# Fitting a minibinder to a DUF1844 domain-containing protein

How does a small helical protein grip a surface that mixes oily and polar side chains? This site, on a bacterial DUF1844 domain-containing protein, offers helices bearing tyrosine, methionine, serine and glutamine, along with a loop containing proline and leucine. A binder must cover the nonpolar patches without stranding polar groups that would otherwise bond to water.

Target sequence: MAGCHKGDCGLSFGGAFMEEEQEDNPNYQFMSLVYSLSQTAMMQLGKITNPLTGKMERNIVQAKATIDMMEMLKEKTKGNLTRTEEKMILTNLSNLYLNYSDEVNKEPAQPDKPGSEKQEEKK

Starting binder, 89 residues: GLEELLERVIERARKVLQMAREGDEDFEDAAEAFIESVDKVIKVLLKRIKRTDDPDERMVLMEVISFFYSIQLLIFMAVMEYRLRKANQ

Modelled complex:
Amino acid sequence: MAGCHKGDCGLSFGGAFMEEEQEDNPNYQFMSLVYSLSQTAMMQLGKITNPLTGKMERNIVQAKATIDMMEMLKEKTKGNLTRTEEKMILTNLSNLYLNYSDEVNKEPAQPDKPGSEKQEEKK
Amino acid sequence: GLEELLERVIERARKVLQMAREGDEDFEDAAEAFIESVDKVIKVLLKRIKRTDDPDERMVLMEVISFFYSIQLLIFMAVMEYRLRKANQ
């Protein structure tokens, strides 16, 4: 009496395993978006140069808004990303949070002080 | 080529941001038109990325698309800041 398995195979796809062999092919639009949000937030934190002004300009309020957008993107896509996509968004968010915390611990509301020169040569 | 396209997009973005600094009443319309025009370019580049078998070309295209998204986001954030100021009067 072994016929009970023919009609109801335990094919409850966990989903993830079947997708990975072909699927570590990330959606490049998603990857490009995540990377762009990271770069934009870093520009707004004053950590990299803004290509539109040629200057390092600091706007902590805007940086927070950009990070919040990326956090919302992570939440809305939870459970729907390839491993590559998930790793990228989580890694970039972690890095942004560290840099945001670093900037918030500095003097607030002094974005254009020329005296905040960093000693880049020591590095 | 891509370099000329990049330079043109940057120059247009700078002009739109300057309108915001100057309080130009056409700023929001110009920003929307700019974002739309870049979106059309991004769509073309996304089609190229799907069709190429060359991983080096794919990487370059992704970087260019990412750069255009960053430019659009900077313009979009300028619009949102403008609108928030008006809402908080």

All structures and binding changes here come from computer modelling, with none measured in the lab. Every edit is to the binder, and each variant is built on and compared with the best design so far, called the reference.

## Ile49Tyr

Problem: What does Ile49Tyr do to predicted affinity for the target?

Solution: It lowers it. Ile49, in the binder's second helix, rests against target Tyr28. With tyrosine there, the model cannot place the binder reliably. The larger ring may fit poorly, and the starting design remains the reference.

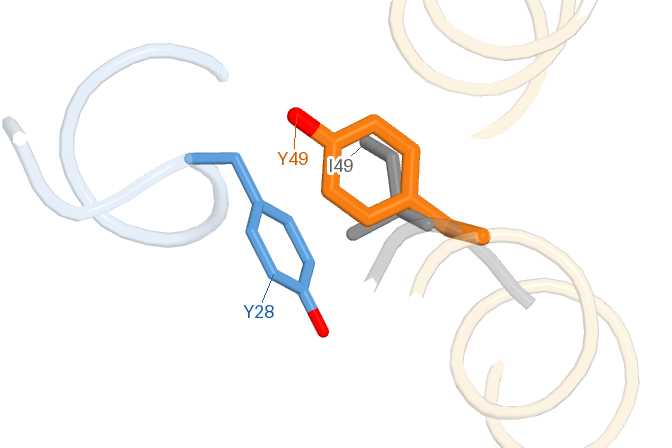
Ile49Tyr beside target Tyr28, with the old side chain gray, the new one orange and target residues blue. In every panel, a dashed line is a polar contact in that particular model; only those that persist from model to model count as bonds in the text.

## Ala13Gln

Problem: How does predicted affinity change with Ala13Gln?

Solution: It falls. Ala13, in the first helix, touches Leu52 of the target loop, and the variant has no dependable bound arrangement. Glutamine is probably too long or too polar to replace a methyl group against leucine.

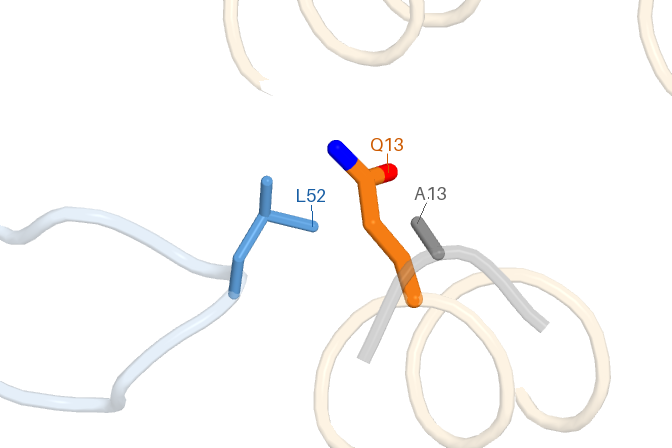
Ala13Gln and target Leu52.

## Leu74Val/Glu81Asp

Problem: A colleague expects Leu74Val/Glu81Asp to bind more poorly than the reference. Do the predictions agree?

Solution: Yes, they do. In the binder's third helix, Leu74 lies against target Thr40 and Leu52, while Glu81 hydrogen-bonds to target Gln62. Both edits shorten a side chain, and the modelled complex becomes uncertain. This variant cannot separate their effects.

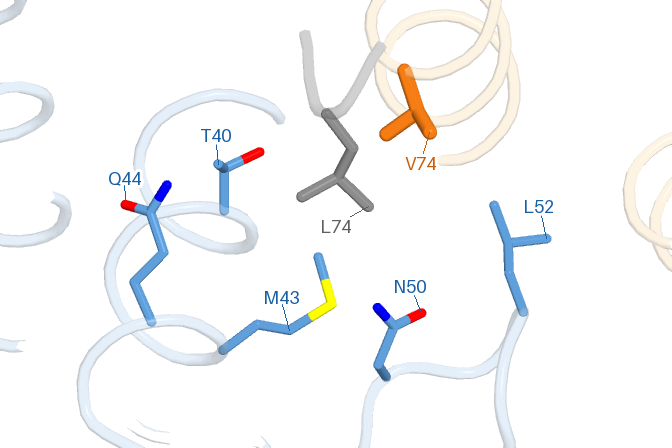
Leu74Val among target Thr40, Met43, Gln44, Asn50 and Leu52.

## Phe76Trp

Problem: If the binder carried Phe76Trp, would its predicted binding get stronger?

Solution: Yes, it would. Phe76, in the third helix, touches target Met69, yet the tryptophan makes no consistent target contact. Elsewhere, binder Ser70 gains a hydrogen bond to target Thr40, and binder Tyr69 trades packing against target Gln29 for target Ser36. The benefit may be indirect, through a shift in how the helix sits. Trp76 joins the reference.

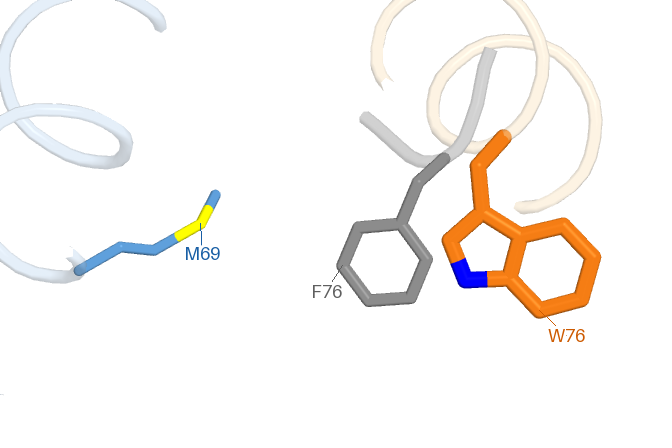
Phe76Trp and target Met69.

## Ile49Trp/Tyr69Asn

Problem: Does Ile49Trp/Tyr69Asn strengthen or weaken the modelled complex?

Solution: It weakens it greatly. Ile49 meets target Tyr28, while Tyr69, in the third helix, hydrogen-bonds to target Gln29 and covers target Ser32, Leu33 and Ser36. No reliable placement emerges for the variant. Asparagine cannot span a tyrosine's footprint and tryptophan may crowd position 49, so either edit could be responsible.

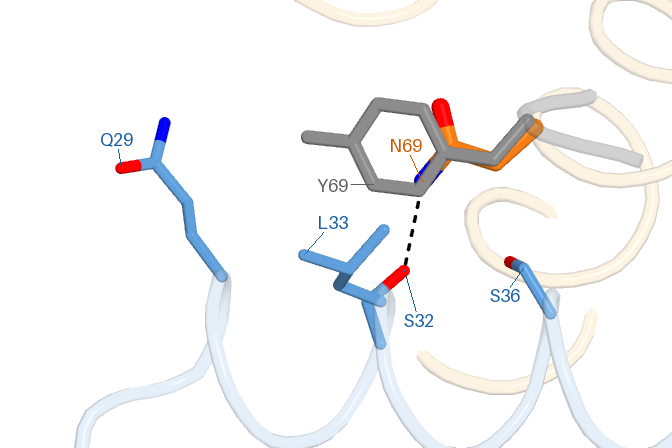
Tyr69Asn with target Gln29, Ser32, Leu33 and Ser36.

## Met77Phe

Problem: How is the Met77Phe variant predicted to bind compared with the reference?

Solution: Much more tightly. In the reference, Met77 of the third helix only grazes target Gln44, Thr66 and Met69. Phenylalanine settles against target Gln62, Ala65 and Met69. A broad, rigid ring plausibly fills this largely nonpolar patch better than a flexible chain does. Phe77 is carried forward.

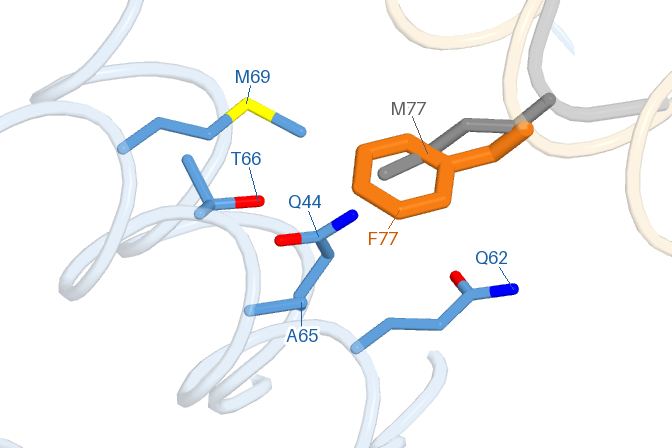
Met77Phe among target Gln44, Gln62, Ala65, Thr66 and Met69.

## Arg58Val

Problem: What does Arg58Val do to the computed affinity?

Solution: It lowers it. Arg58, early in the third helix, lies against target Tyr28, and valine still touches that residue. Arginine's long chain and positive charge both suit an aromatic ring, so the same contact may be worth less with valine.

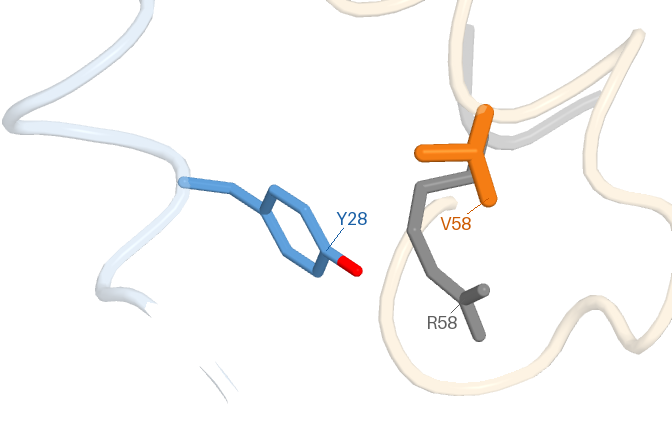
Arg58Val and target Tyr28.

## Glu81Asp

Problem: What change in predicted affinity follows from Glu81Asp alone?

Solution: It holds about steady. Glu81 hydrogen-bonds to target Gln62, which the shorter aspartate scarcely reaches. That bond therefore seems dispensable, at least while the negative charge remains. With no clear gain, the reference keeps Glu81.

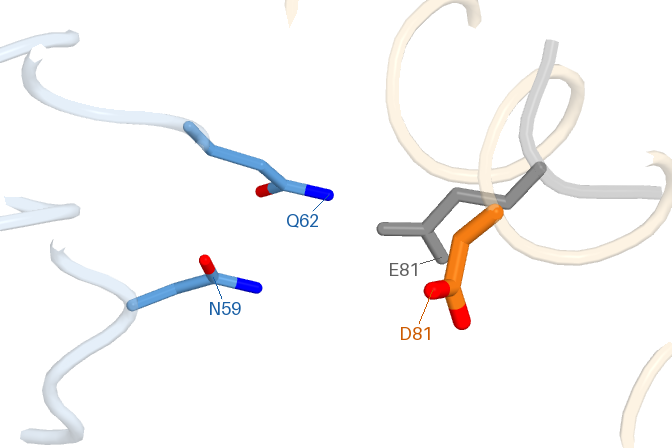
Glu81Asp near target Asn59 and Gln62.

## Arg14Val

Problem: Is a colleague right that Arg14Val should bind more poorly in the model?

Solution: Yes. From the first helix, Arg14 hydrogen-bonds to the backbone of target Pro51 and rests on target Leu52. Valine keeps the leucine contact but has no side-chain donor. Losing that tie to the loop is the likely cost.

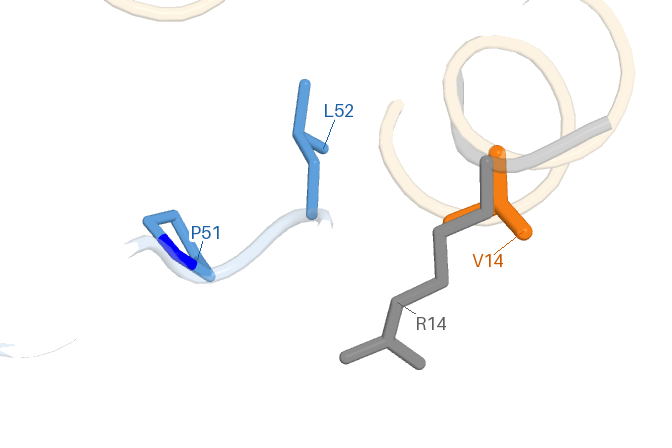
Arg14Val beside target Pro51 and Leu52.

## Leu74Val

Problem: With Leu74Val alone, would the binder be expected to hold the target more strongly?

Solution: No, predicted binding weakens sharply. Leu74 meets target Leu52 in the reference, and with valine the model finds no convincing complex. Valine has less reach and is less favorable in a helix, and either could matter. This suggests that Val74 also hurt Leu74Val/Glu81Asp, although that variant had an earlier reference.

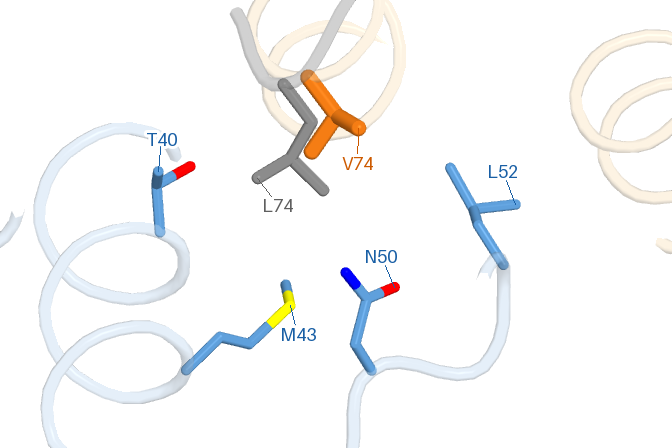
Leu74Val with target Thr40, Met43, Asn50 and Leu52.

## Arg58Glu

Problem: Is Arg58Glu predicted to strengthen or weaken the complex?

Solution: To weaken it. Glutamate keeps arginine's contact with target Tyr28 and even adds a hydrogen bond to it, but the new bond is not enough. Valine and glutamate both lack arginine's length and positive charge, so one or both of those features probably count.

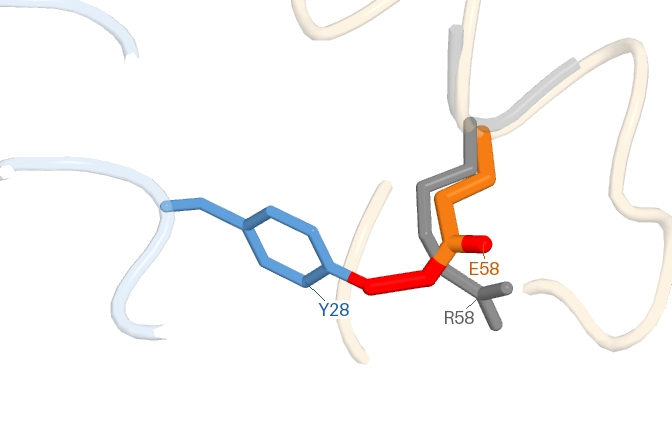
Arg58Glu and target Tyr28.

## Ile49Glu

Problem: How does the Ile49Glu variant compare with the reference in modelled binding?

Solution: It binds more weakly. Glutamate touches target Tyr28 as isoleucine does, so the contacts alone do not explain the loss. A carboxylate is costly to shield from water, and together with Ile49Tyr this hints at a preference for a medium-sized nonpolar side chain.

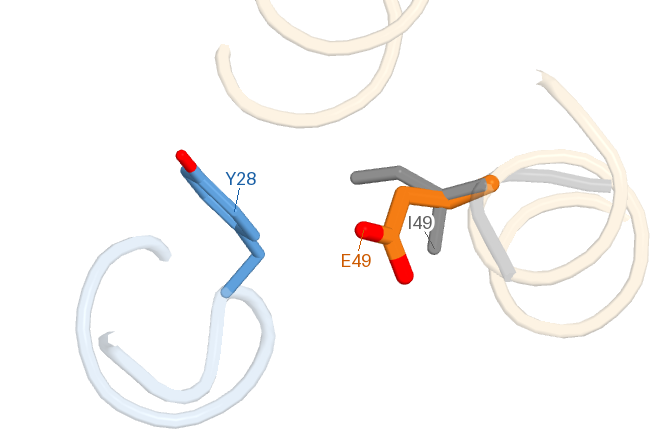
Ile49Glu beside target Tyr28, with the old binder laid onto the new pose.

## Glu81Gln

Problem: What effect does Glu81Gln have on predicted affinity?

Solution: It lowers it. Glutamine matches glutamate in length, but loses the hydrogen bond to target Gln62 and only brushes that residue. Aspartate gives up the same bond without a clear penalty, so the negative charge may be what matters here.

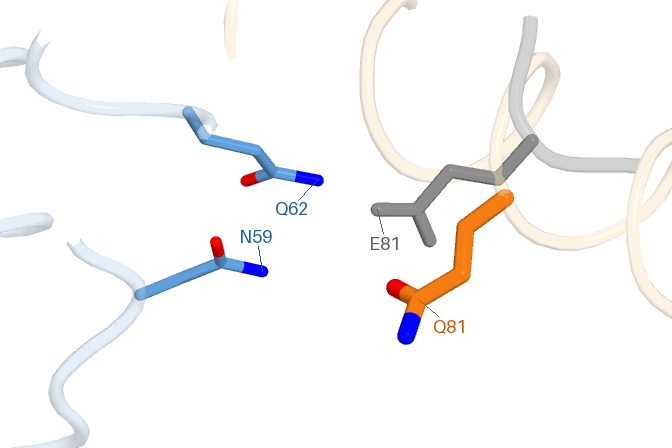
Glu81Gln near target Asn59 and Gln62.

## Ile10Phe

Problem: How does computed affinity respond to Ile10Phe?

Solution: It falls. Ile10, in the first helix, hardly reaches target Pro51 and Leu52. Phenylalanine presses against both, and binder Trp76 gains contact with target Met69. These additions leave the decline unexplained, and show that more contact need not mean a better design.

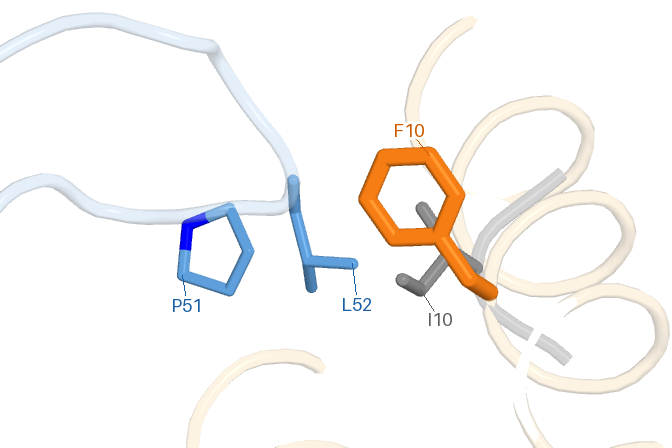
Ile10Phe beside target Pro51 and Leu52.

## Phe77Gln

Problem: A colleague thinks Phe77Gln will bind more poorly than the reference. Does the model agree?

Solution: Yes, predicted binding is far weaker. Glutamine forms a hydrogen bond to target Gln44 but gives up the ring's packing against target Gln62, Ala65 and Met69. The polar contact apparently cannot make up for uncovering that patch.

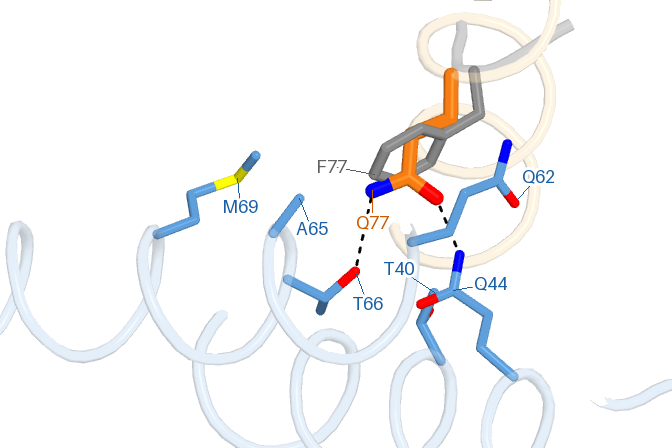
Phe77Gln among target Thr40, Gln44, Gln62, Ala65, Thr66 and Met69.

## Leu46Lys/Phe77Asp

Problem: If the binder carried Leu46Lys/Phe77Asp, would modelled binding get stronger?

Solution: No, it would become much weaker. Leu46, in the second helix, rests on target Gln29, and Phe77 covers target Gln62, Ala65 and Met69. With both replaced by charged residues, the binder has no trustworthy placement. Phe77Gln makes the lost ring a plausible cause, but the lysine's share is unknown.

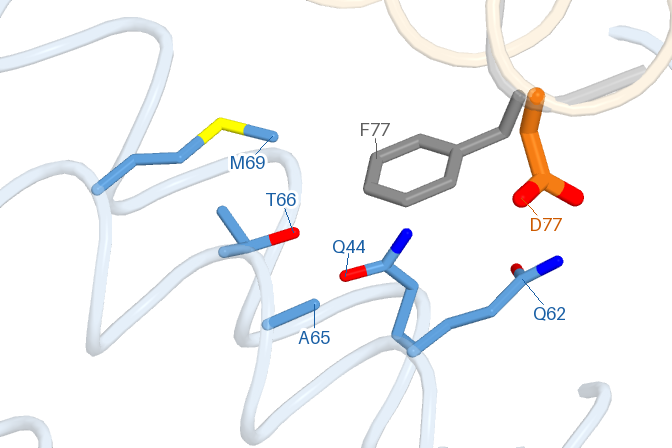
Phe77Asp with target Gln44, Gln62, Ala65, Thr66 and Met69, the variant laid onto the earlier design's pose.

## Leu17Ser/Ile49Leu

Problem: Does Leu17Ser/Ile49Leu strengthen or weaken the predicted complex?

Solution: It strengthens it. Ser17, in the first helix, keeps the contact with target Leu52, and Leu49 keeps the one with target Tyr28. Binder Ile71 and Leu74 now reach target Pro51, and binder Ile75 meets target Leu52, which binder Ala13 no longer touches.

The smaller serine may let the loop settle against the third helix, while leucine preserves nonpolar packing at position 49. Neither edit is tested alone, so the gain belongs to the pair, and both enter the reference.

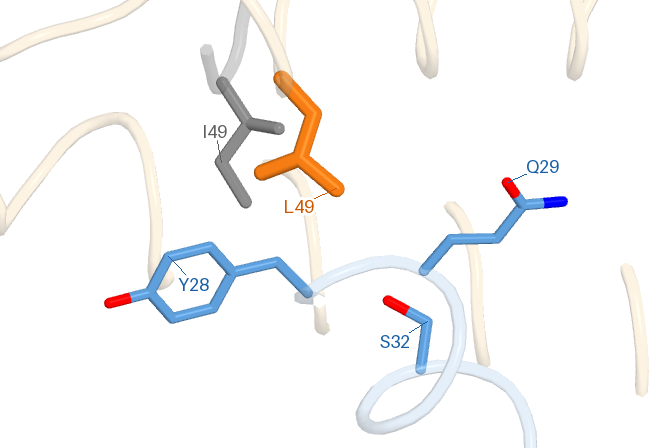
Ile49Leu with target Tyr28, Gln29 and Ser32.

## Ser66Asp

Problem: How is the Ser66Asp variant expected to bind relative to the reference?

Solution: Far more weakly. Ser66, in the third helix, hydrogen-bonds to the backbone of target Ser32 and nestles against target Ser32, Tyr35 and Ser36. With aspartate, the model cannot settle on a complex. Aspartate is larger, charged and normally unable to donate a hydrogen bond, so it probably fits this close approach badly. Ser66 stays.

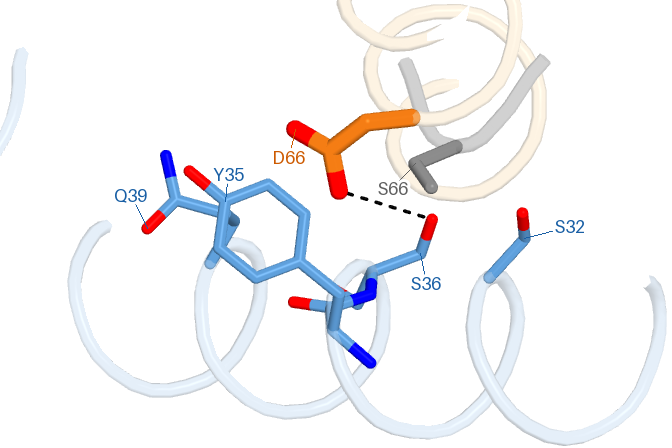
Ser66Asp among target Ser32, Tyr35, Ser36 and Gln39.

## The resulting design

The best design overall carries Leu17Ser/Ile49Leu/Phe76Trp/Met77Phe. Its interface is modelled with confidence, and it is predicted to bind much better than the starting binder.

Final sequence: GLEELLERVIERARKVSQMAREGDEDFEDAAEAFIESVDKVIKVLLKRLKRTDDPDERMVLMEVISFFYSIQLLIWFAVMEYRLRKANQ

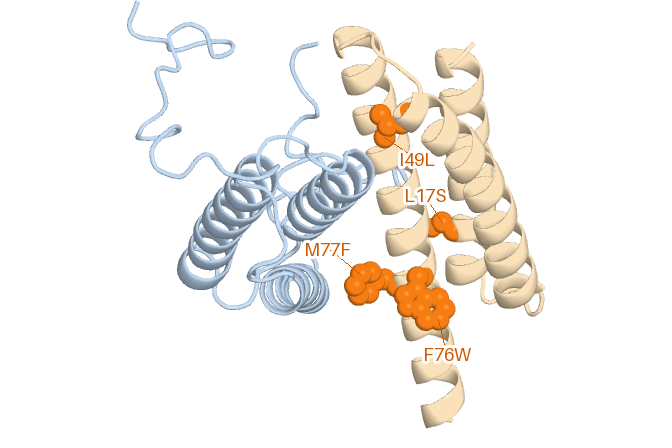
The whole final complex, with the target pale blue, the binder pale orange and side chains that differ from the start as orange spheres.

## What this target wants

The predictions favor an interface carried mainly by the binder's third helix. Position 77 does best with an aromatic ring over target Gln62, Ala65 and Met69, and position 74 with leucine against target Thr40, Pro51 and Leu52. Position 66 favors a small hydrogen-bond donor such as serine. Tyr69 and Ser70 add bonds to the same target helix, though neither is tested alone. Tryptophan is favored at 76, perhaps indirectly, and an acidic residue at 81.

Around target Tyr28, the models prefer arginine at binder position 58 and a medium-sized aliphatic residue at 49. At the target loop, they favor Arg14 for its bond to the Pro51 backbone, along with Ser17 when it is paired with Leu49.

The predictions argue against extra bulk at binder positions 10, 13 and 49, shortening Leu74, acidic residues at 49, 58 and 66, and polar replacements for Phe77. Here, a new hydrogen bond or an added contact is not by itself a sign of stronger predicted binding.